A binder for this site on the DUF192 domain-containing protein from Synechococcales had to fit a surface made almost entirely of loops. Tryptophan, methionine and proline side chains lay there among arginines and exposed backbone groups, so the chemical problem was to cover nonpolar surface without leaving polar groups buried and unpaired.

Target sequence: MDVSPPQPQQLPLEAQWCVRDDTCVLLEVADQPEEQRLGLMQRPALPPLRGMWFPFKPARPLRFWMLNTIAPLDMVFVHQGEVIAIEADVPICPAMPCKSFGPMADADGVIELRAGEAKRLGVGVGNAVVIETIQSVTPSNDASE

The starting design was a 91-residue minibinder: QKKFTKKQIIEFLKLLEKEGRKELSKEYSEEEFDMMKENTAEWLMQMVKKEGEIPEDKILKAMKQIVEVNGFKNWEKLKKVAKELLEKVAQ

All structures and effects on binding described here were computed, not measured. In the starting model, the binder met the target through its second and third helices.

## Variant 1: E42K

Binder E42, on helix 2, rested against target L67 and M96. Reversing its charge was predicted to weaken binding, and the starting design was retained. The lysine still reached L67 but no longer M96, and it sat near target R37, so repulsion between positive charges was a likely cause. Binder K49 also lost contact with target D2.

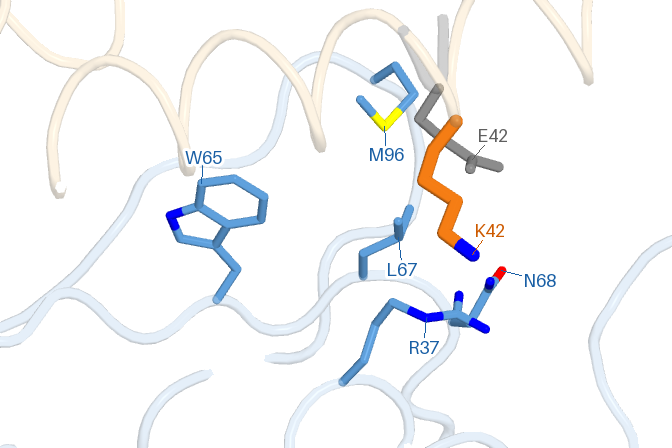
E42K beside target R37, L67 and M96, with the old side chain in gray, the new one in orange and target residues in blue. These views use one predicted model apiece and draw its polar contacts as dashes; only those that persist from model to model count as bonds in the text.

## Variant 2: E31Y and Q46M

Both mutations fell on helix 2, where E31 formed a salt bridge with target R60 and Q46 only grazed target M96. The variant was a far poorer predicted binder and was dropped. It could not be placed reliably on the target. Losing the charge pair may have contributed, but the two mutations were not separated.

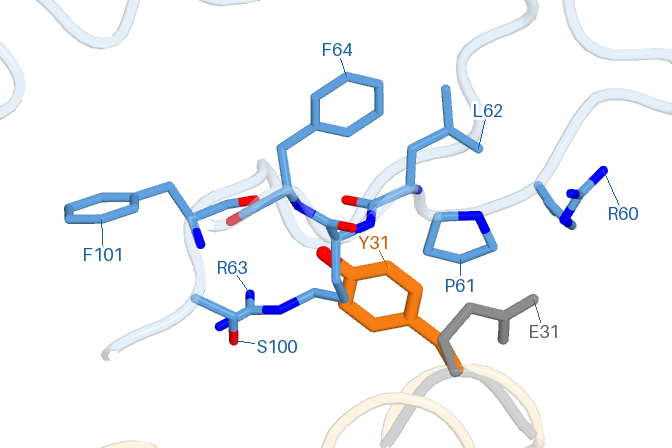
E31Y, with the variant laid onto the earlier design's pose, near target R60, P61 and R63.

## Variant 3: N39Q and W43Y

On helix 2, N39 touched target W65 and M96 and hydrogen-bonded to the backbone of C98, while W43 lay against target M96 and P97. With glutamine and tyrosine in their places, the modelled interface improved, and this became the best design so far.

Q39 kept the asparagine's interactions and also packed against C98, and Y43 covered the same residues as the tryptophan had. Elsewhere, binder Q65 met target P97 and binder K49 left target D2. The longer amide may have filled the space better while preserving the hydrogen bond, although the gain belonged to the pair.

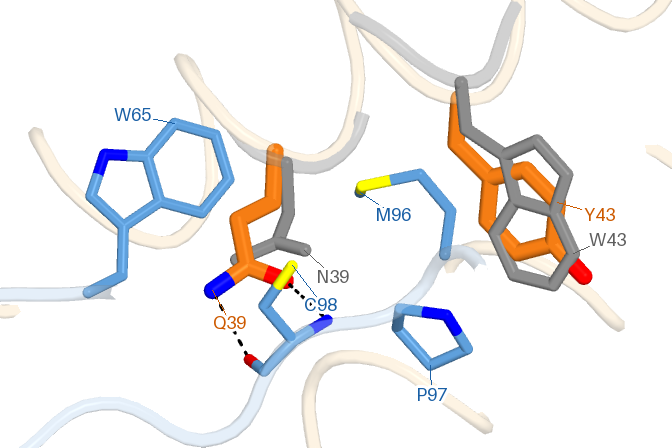
N39Q and W43Y with target W65, M96, P97 and C98.

## Variant 4: M35Y and Q39Y

Tyrosines replaced binder M35, which nestled among target R63, W65 and S100, and Q39, which contacted target W65, M96 and C98. This was predicted to be very damaging and was not kept. No dependable binding pose emerged. Rigid rings on successive helical turns may have crowded W65, and the amide that bonded to the C98 backbone was gone.

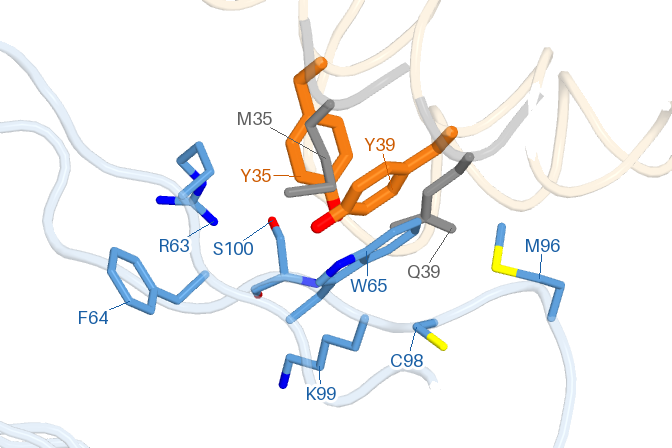
M35Y and Q39Y among target R63, W65, M96, C98 and S100.

## Variant 5: E31M

Binder E31 leaned on target R60 and P61, its carboxylate paired with the arginine. Methionine here, with no other mutation, was computed to be strongly unfavorable and was discarded. The binder's position became uncertain. Since methionine is about as long as glutamate but neutral, the result suggested a cost to removing R60's acidic partner without supplying another.

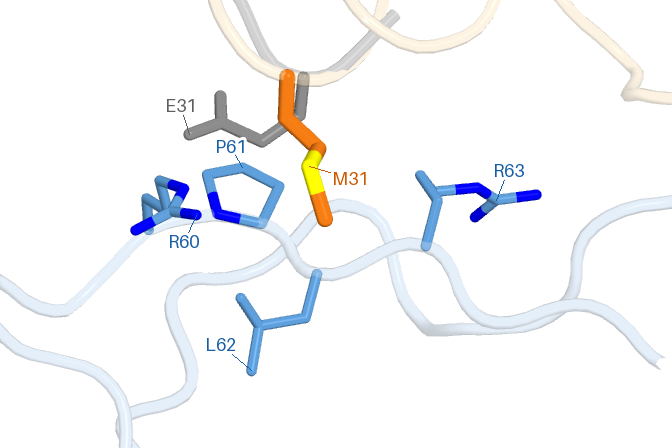
E31M near target R60, P61, L62 and R63.

## Variant 6: Y43M

Binder Y43 covered target M96 and P97. Exchanging it for methionine gave a poorer predicted binder, so the tyrosine stayed. M43 touched the same residues, leaving the loss unexplained by contacts alone. A flat, rigid ring may suit this methionine and proline surface better than a flexible chain does.

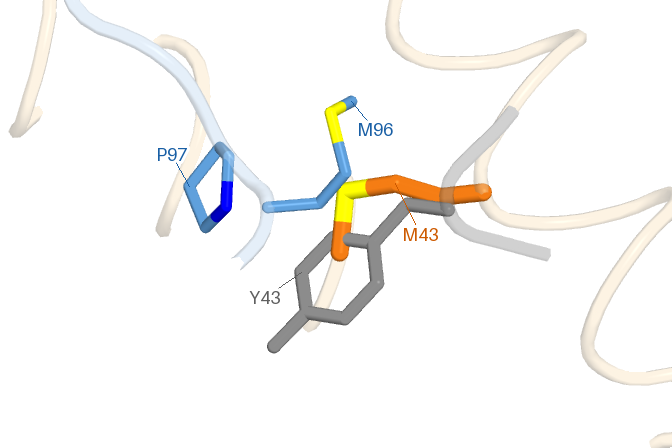
Y43M against target M96 and P97.

## Variant 7: E31K and F72H

Lysine replaced binder E31, the salt-bridge partner of target R60, and histidine replaced F72, a loop residue that brushed target S100. The pair was predicted to weaken binding greatly and was set aside. The model offered no trustworthy arrangement of the complex. A positive charge facing R60 was a plausible cause, though the histidine's share was unknown.

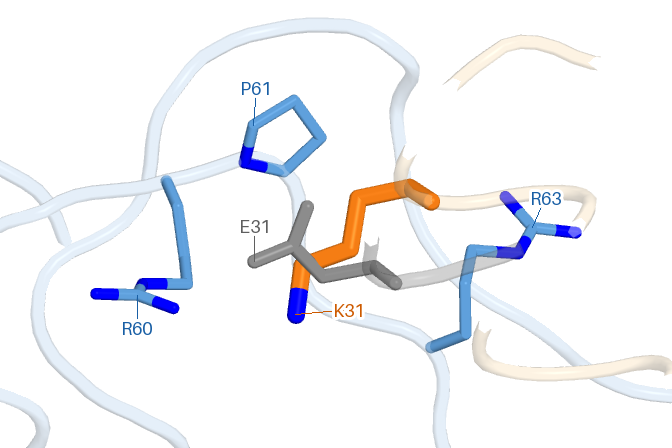
E31K next to target R60, P61 and R63.

## Variant 8: E31G and V69T

Glycine removed the binder's E31 side chain, which had engaged target R60 and P61. On helix 3, threonine replaced V69, which touched target P97. Together they were predicted to be advantageous, and the variant became the best design so far.

G31 made a backbone-to-backbone hydrogen bond with P61, and T69 contacted target C98 and K99 as well as P97. Binder E30 and D34 now formed salt bridges with R60, although the positive charge of binder R21 also came near it. Glycine probably let the helix approach closely enough for neighboring acids to take over from E31, which the bulkier tyrosine, methionine and lysine may not have allowed. Neither mutation was tested alone.

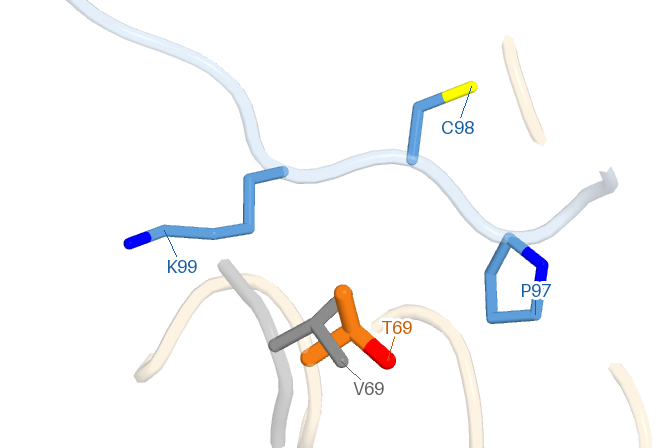
V69T beside target P97, C98 and K99.

## Variant 9: M35A and Y43I

Binder M35 now sat against target R63, F64, W65 and S100, and Y43 against target M96 and P97. When they became alanine and isoleucine, the modelled interface deteriorated sharply, and neither was carried forward.

A35 reached only R63, whereas I43 kept the tyrosine's partners. Binder E38 lost its hydrogen bond to W65, and binder T69 parted from target K99. A hollow left by the methionine seemed the likeliest explanation, but losing the ring at position 43 had been costly before and could have added to it.

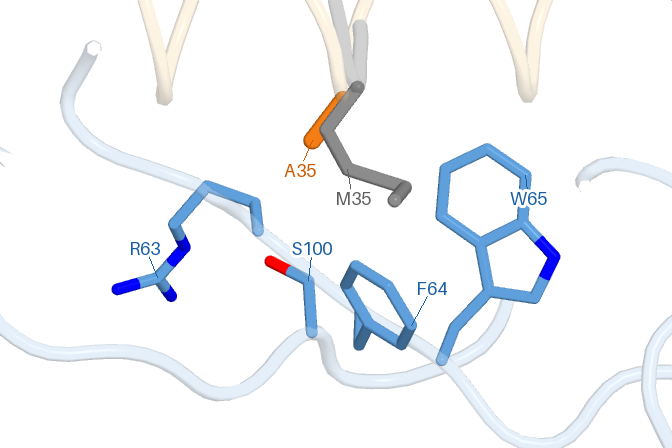
M35A with target R63, F64, W65 and S100.

## Variant 10: E32W and I66M

Both binder residues were peripheral: E32 on helix 2 skimmed target R63 and M104, and I66 on helix 3 scarcely met target P97. The double mutation was computed to be highly unfavorable and was rejected.

W32 settled against R63, while M66 remained marginal. However, binder E38 lost its hydrogen bond to target W65, and binder Q39 its packing against target C98. Binder R21 moved away from target R60, evidently without making up the difference. The new bulk may have shifted helix 2 at the expense of central contacts.

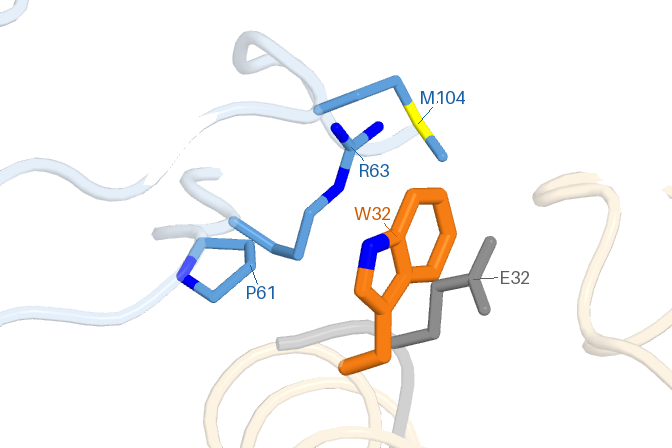
E32W near target P61, R63 and M104.

## Variant 11: G31I and N70M

Binder G31 was hydrogen-bonded to the backbone of target P61. N70, on helix 3, bonded to the backbone of target C98 and S100 and to the S100 side chain, and lay along K99. Substituting isoleucine and methionine produced a much poorer predicted binder, which was abandoned. It had no well-defined pose. A branched side chain could have blocked the close approach at position 31, and methionine could not reproduce the amide's hydrogen bonds; either might have sufficed.

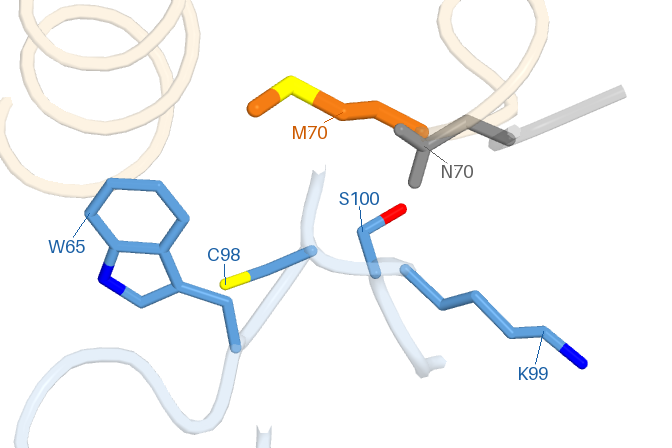
N70M among target W65, C98, K99 and S100.

## Variant 12: E30Y and F72Y

Binder E30, on helix 2, formed a salt bridge with target R60, and F72 made only glancing contact with target S100. Tyrosine at both positions was predicted to weaken binding severely, so the best design so far stood.

Y30 lay against R60 without a charge to pair with it, and Y72 still hardly reached S100. Binder R21 left R60, but the hydrogen bond from binder E38 to target W65 and the contact of binder T69 with target C98 also disappeared. Aromatic packing seemed a poor substitute for an acid here, although F72Y could not be cleared of blame.

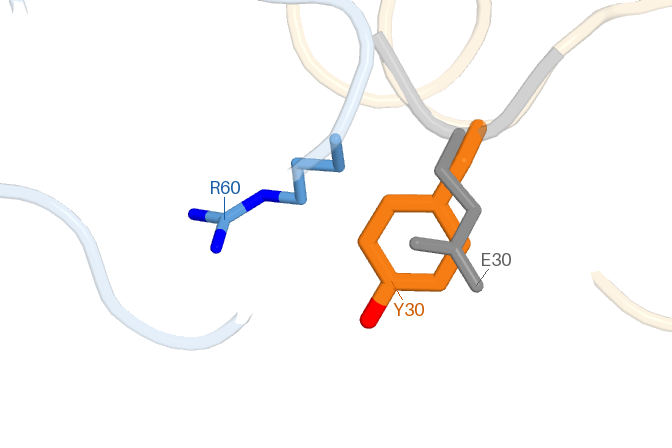
E30Y beside target R60.

## Variant 13: E38D and T69R

Binder E38, on helix 2, both lay against target W65 and hydrogen-bonded to it, while T69 fitted against target P97, C98 and K99. The modelled interface deteriorated with aspartate and arginine, and both were dropped. D38 was almost out of reach of W65, presumably because it was a methylene shorter. R69 lost C98, though binder I66 gained contact with P97. Either mutation could have accounted for the decline.

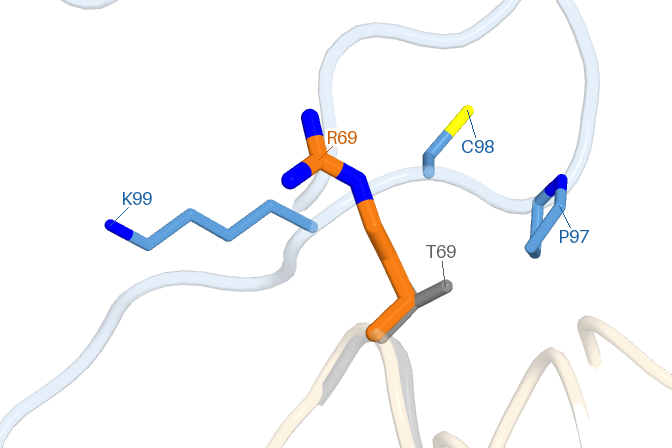
T69R with target P97, C98 and K99.

## Variant 14: Q46E

Binder Q46 had only faint contact with target V3 and M96. Converting its amide to a carboxylate was predicted to strengthen binding, making this the best design so far.

E46 rested on target M1 and V3 and hydrogen-bonded to S4. Binder K50 bonded to the backbone of target D2, and binder Y43 traded target P97 for M1. The carboxylate, a stronger hydrogen-bond acceptor of nearly the same shape, probably helped hold the target's N-terminal segment against helix 2.

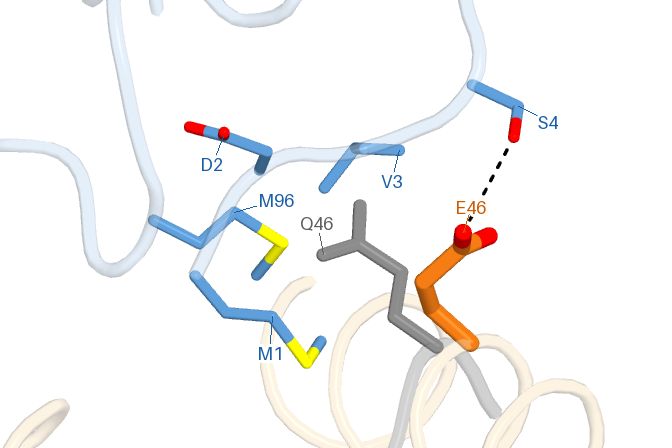
Q46E with target M1, D2, V3, S4 and M96.

## Variant 15: K6R and E42Q

Binder K6, on helix 1, had no persistent contact with the target. E42 by now formed a salt bridge with target R37 and touched W65, L67 and M96. Mutating both was predicted to be highly damaging, and the variant was not retained.

R6 stayed clear of the target, and Q42 kept the packing but not the salt bridge. Binder E38 and E46 lost their hydrogen bonds to target W65 and S4, respectively, and binder Y43 left target M1. Its place in the interface made E42Q the likelier cause.

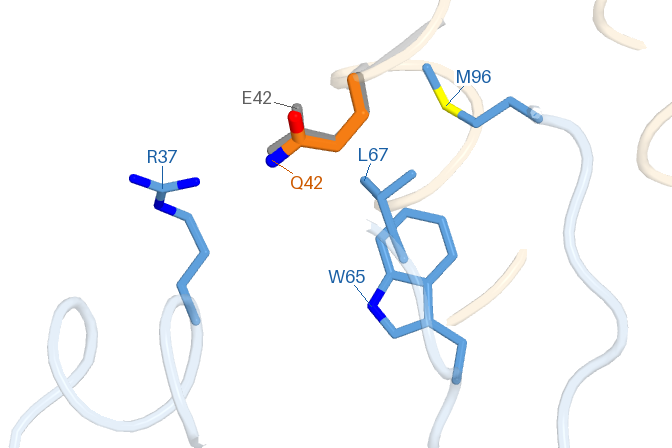
E42Q near target R37, W65, L67 and M96.

## Variant 16: K6R

The mutation at binder K6, away from the interface, was next made alone. It was predicted to be tolerated, with essentially no change, and the lysine was kept. Arginine found no lasting target partner either, though binder E46 gained a hydrogen bond to the backbone of target S4. A swap that conserved charge at a remote position apparently mattered little.

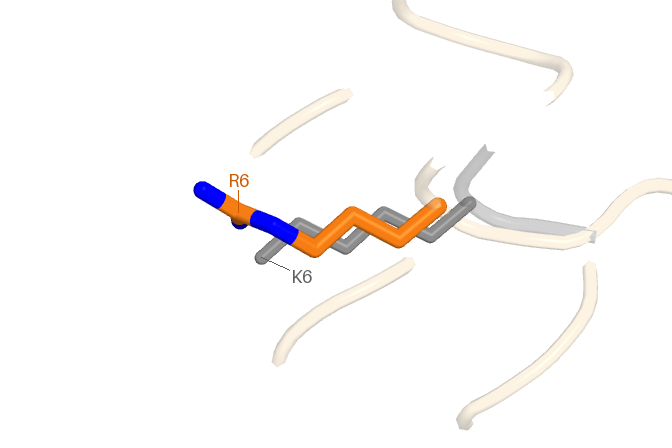
K6R, with no target residue close enough to be drawn.

## Variant 17: E42Q

Glutamine alone replaced binder E42, which paired with target R37 and lay on W65, L67 and M96. The result was a far poorer predicted binder, and the glutamate remained.

Q42 held on to only W65 and L67. Binder E38 again lost its hydrogen bond to W65, and binder Y43 and E46 both left target M1, with Y43 returning to P97. This mutation was thus enough to explain variant 15. Together with E42K, it suggested that position 42 needed a negative charge opposite R37.

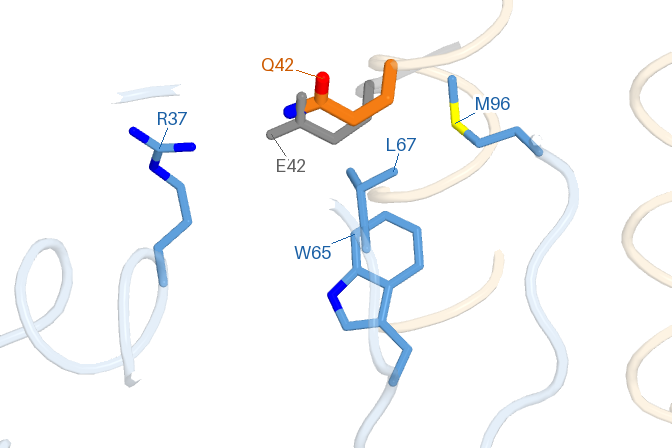
E42Q as a single mutation, with target R37, W65, L67 and M96.

## Variant 18: E32P

Binder E32 lay at the fringe of target R63 and M104. Proline there was computed to be very unfavorable and was not adopted. P32 pressed against R63, but farther along the helix, binder Y43 moved from target M1 to P97, and binder E46 lost target M1 and its hydrogen bond to S4. Proline lacks a backbone amide hydrogen and restricts the chain, so it may have altered the shape or angle of helix 2.

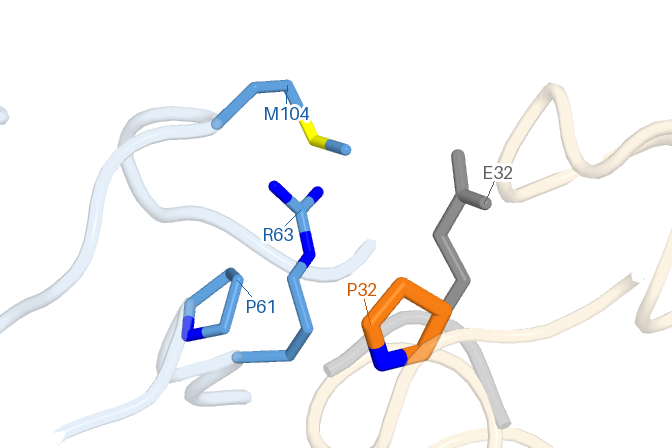
E32P beside target P61, R63 and M104.

## The final design

The best design overall was variant 14, which carried E31G, N39Q, W43Y, Q46E and V69T. It was a far better predicted binder than the starting design, and its interface was modelled with confidence.

Final sequence: QKKFTKKQIIEFLKLLEKEGRKELSKEYSEGEFDMMKEQTAEYLMEMVKKEGEIPEDKILKAMKQIVETNGFKNWEKLKKVAKELLEKVAQ

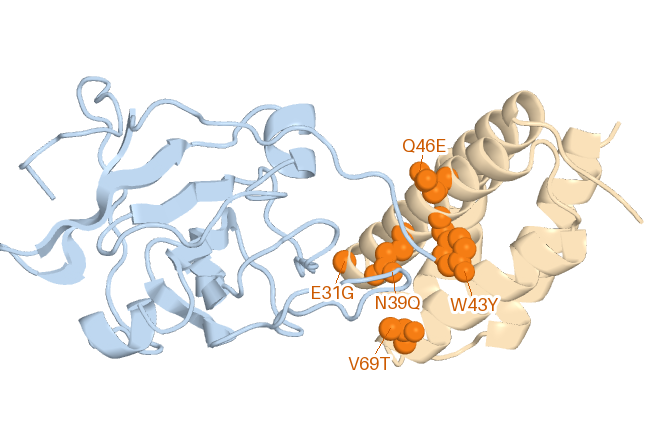
The whole final complex, with the target in pale blue, the binder in pale orange and the side chains that differ from the start as orange spheres.

## What this target wanted from a binder

The predictions favored a helix 2 with acids spaced along a well-packed center. Binder E42 opposite target R37, and binder E46 against the target's N-terminus, had the clearest support, because single mutations tested each. Target R60 also appeared to need an acidic partner, supplied first by binder E31 and in the final model by D34. Glycine at position 31, introduced together with T69, went with a backbone hydrogen bond to target P61.

In the center, the favored binder residues were a long, flexible M35 against target R63 to W65, an E38 long enough to hydrogen-bond to W65, and an aromatic residue at 43 over target M96. The amides of binder Q39 and N70 satisfied exposed backbone on the target loop from C98 to S100, with a compact T69 alongside. Apart from the ring at 43, these preferences rested on paired mutations and were less certain.

The predictions argued against neutralizing or reversing the charge at binder position 42, putting large nonacidic side chains at 31, and placing proline at 32. More tentatively, they disfavored crowding or hollowing out the region around target W65, removing the amides at binder positions 39 and 70, and adding aromatic bulk at the rim, where a new contact came with losses in the center.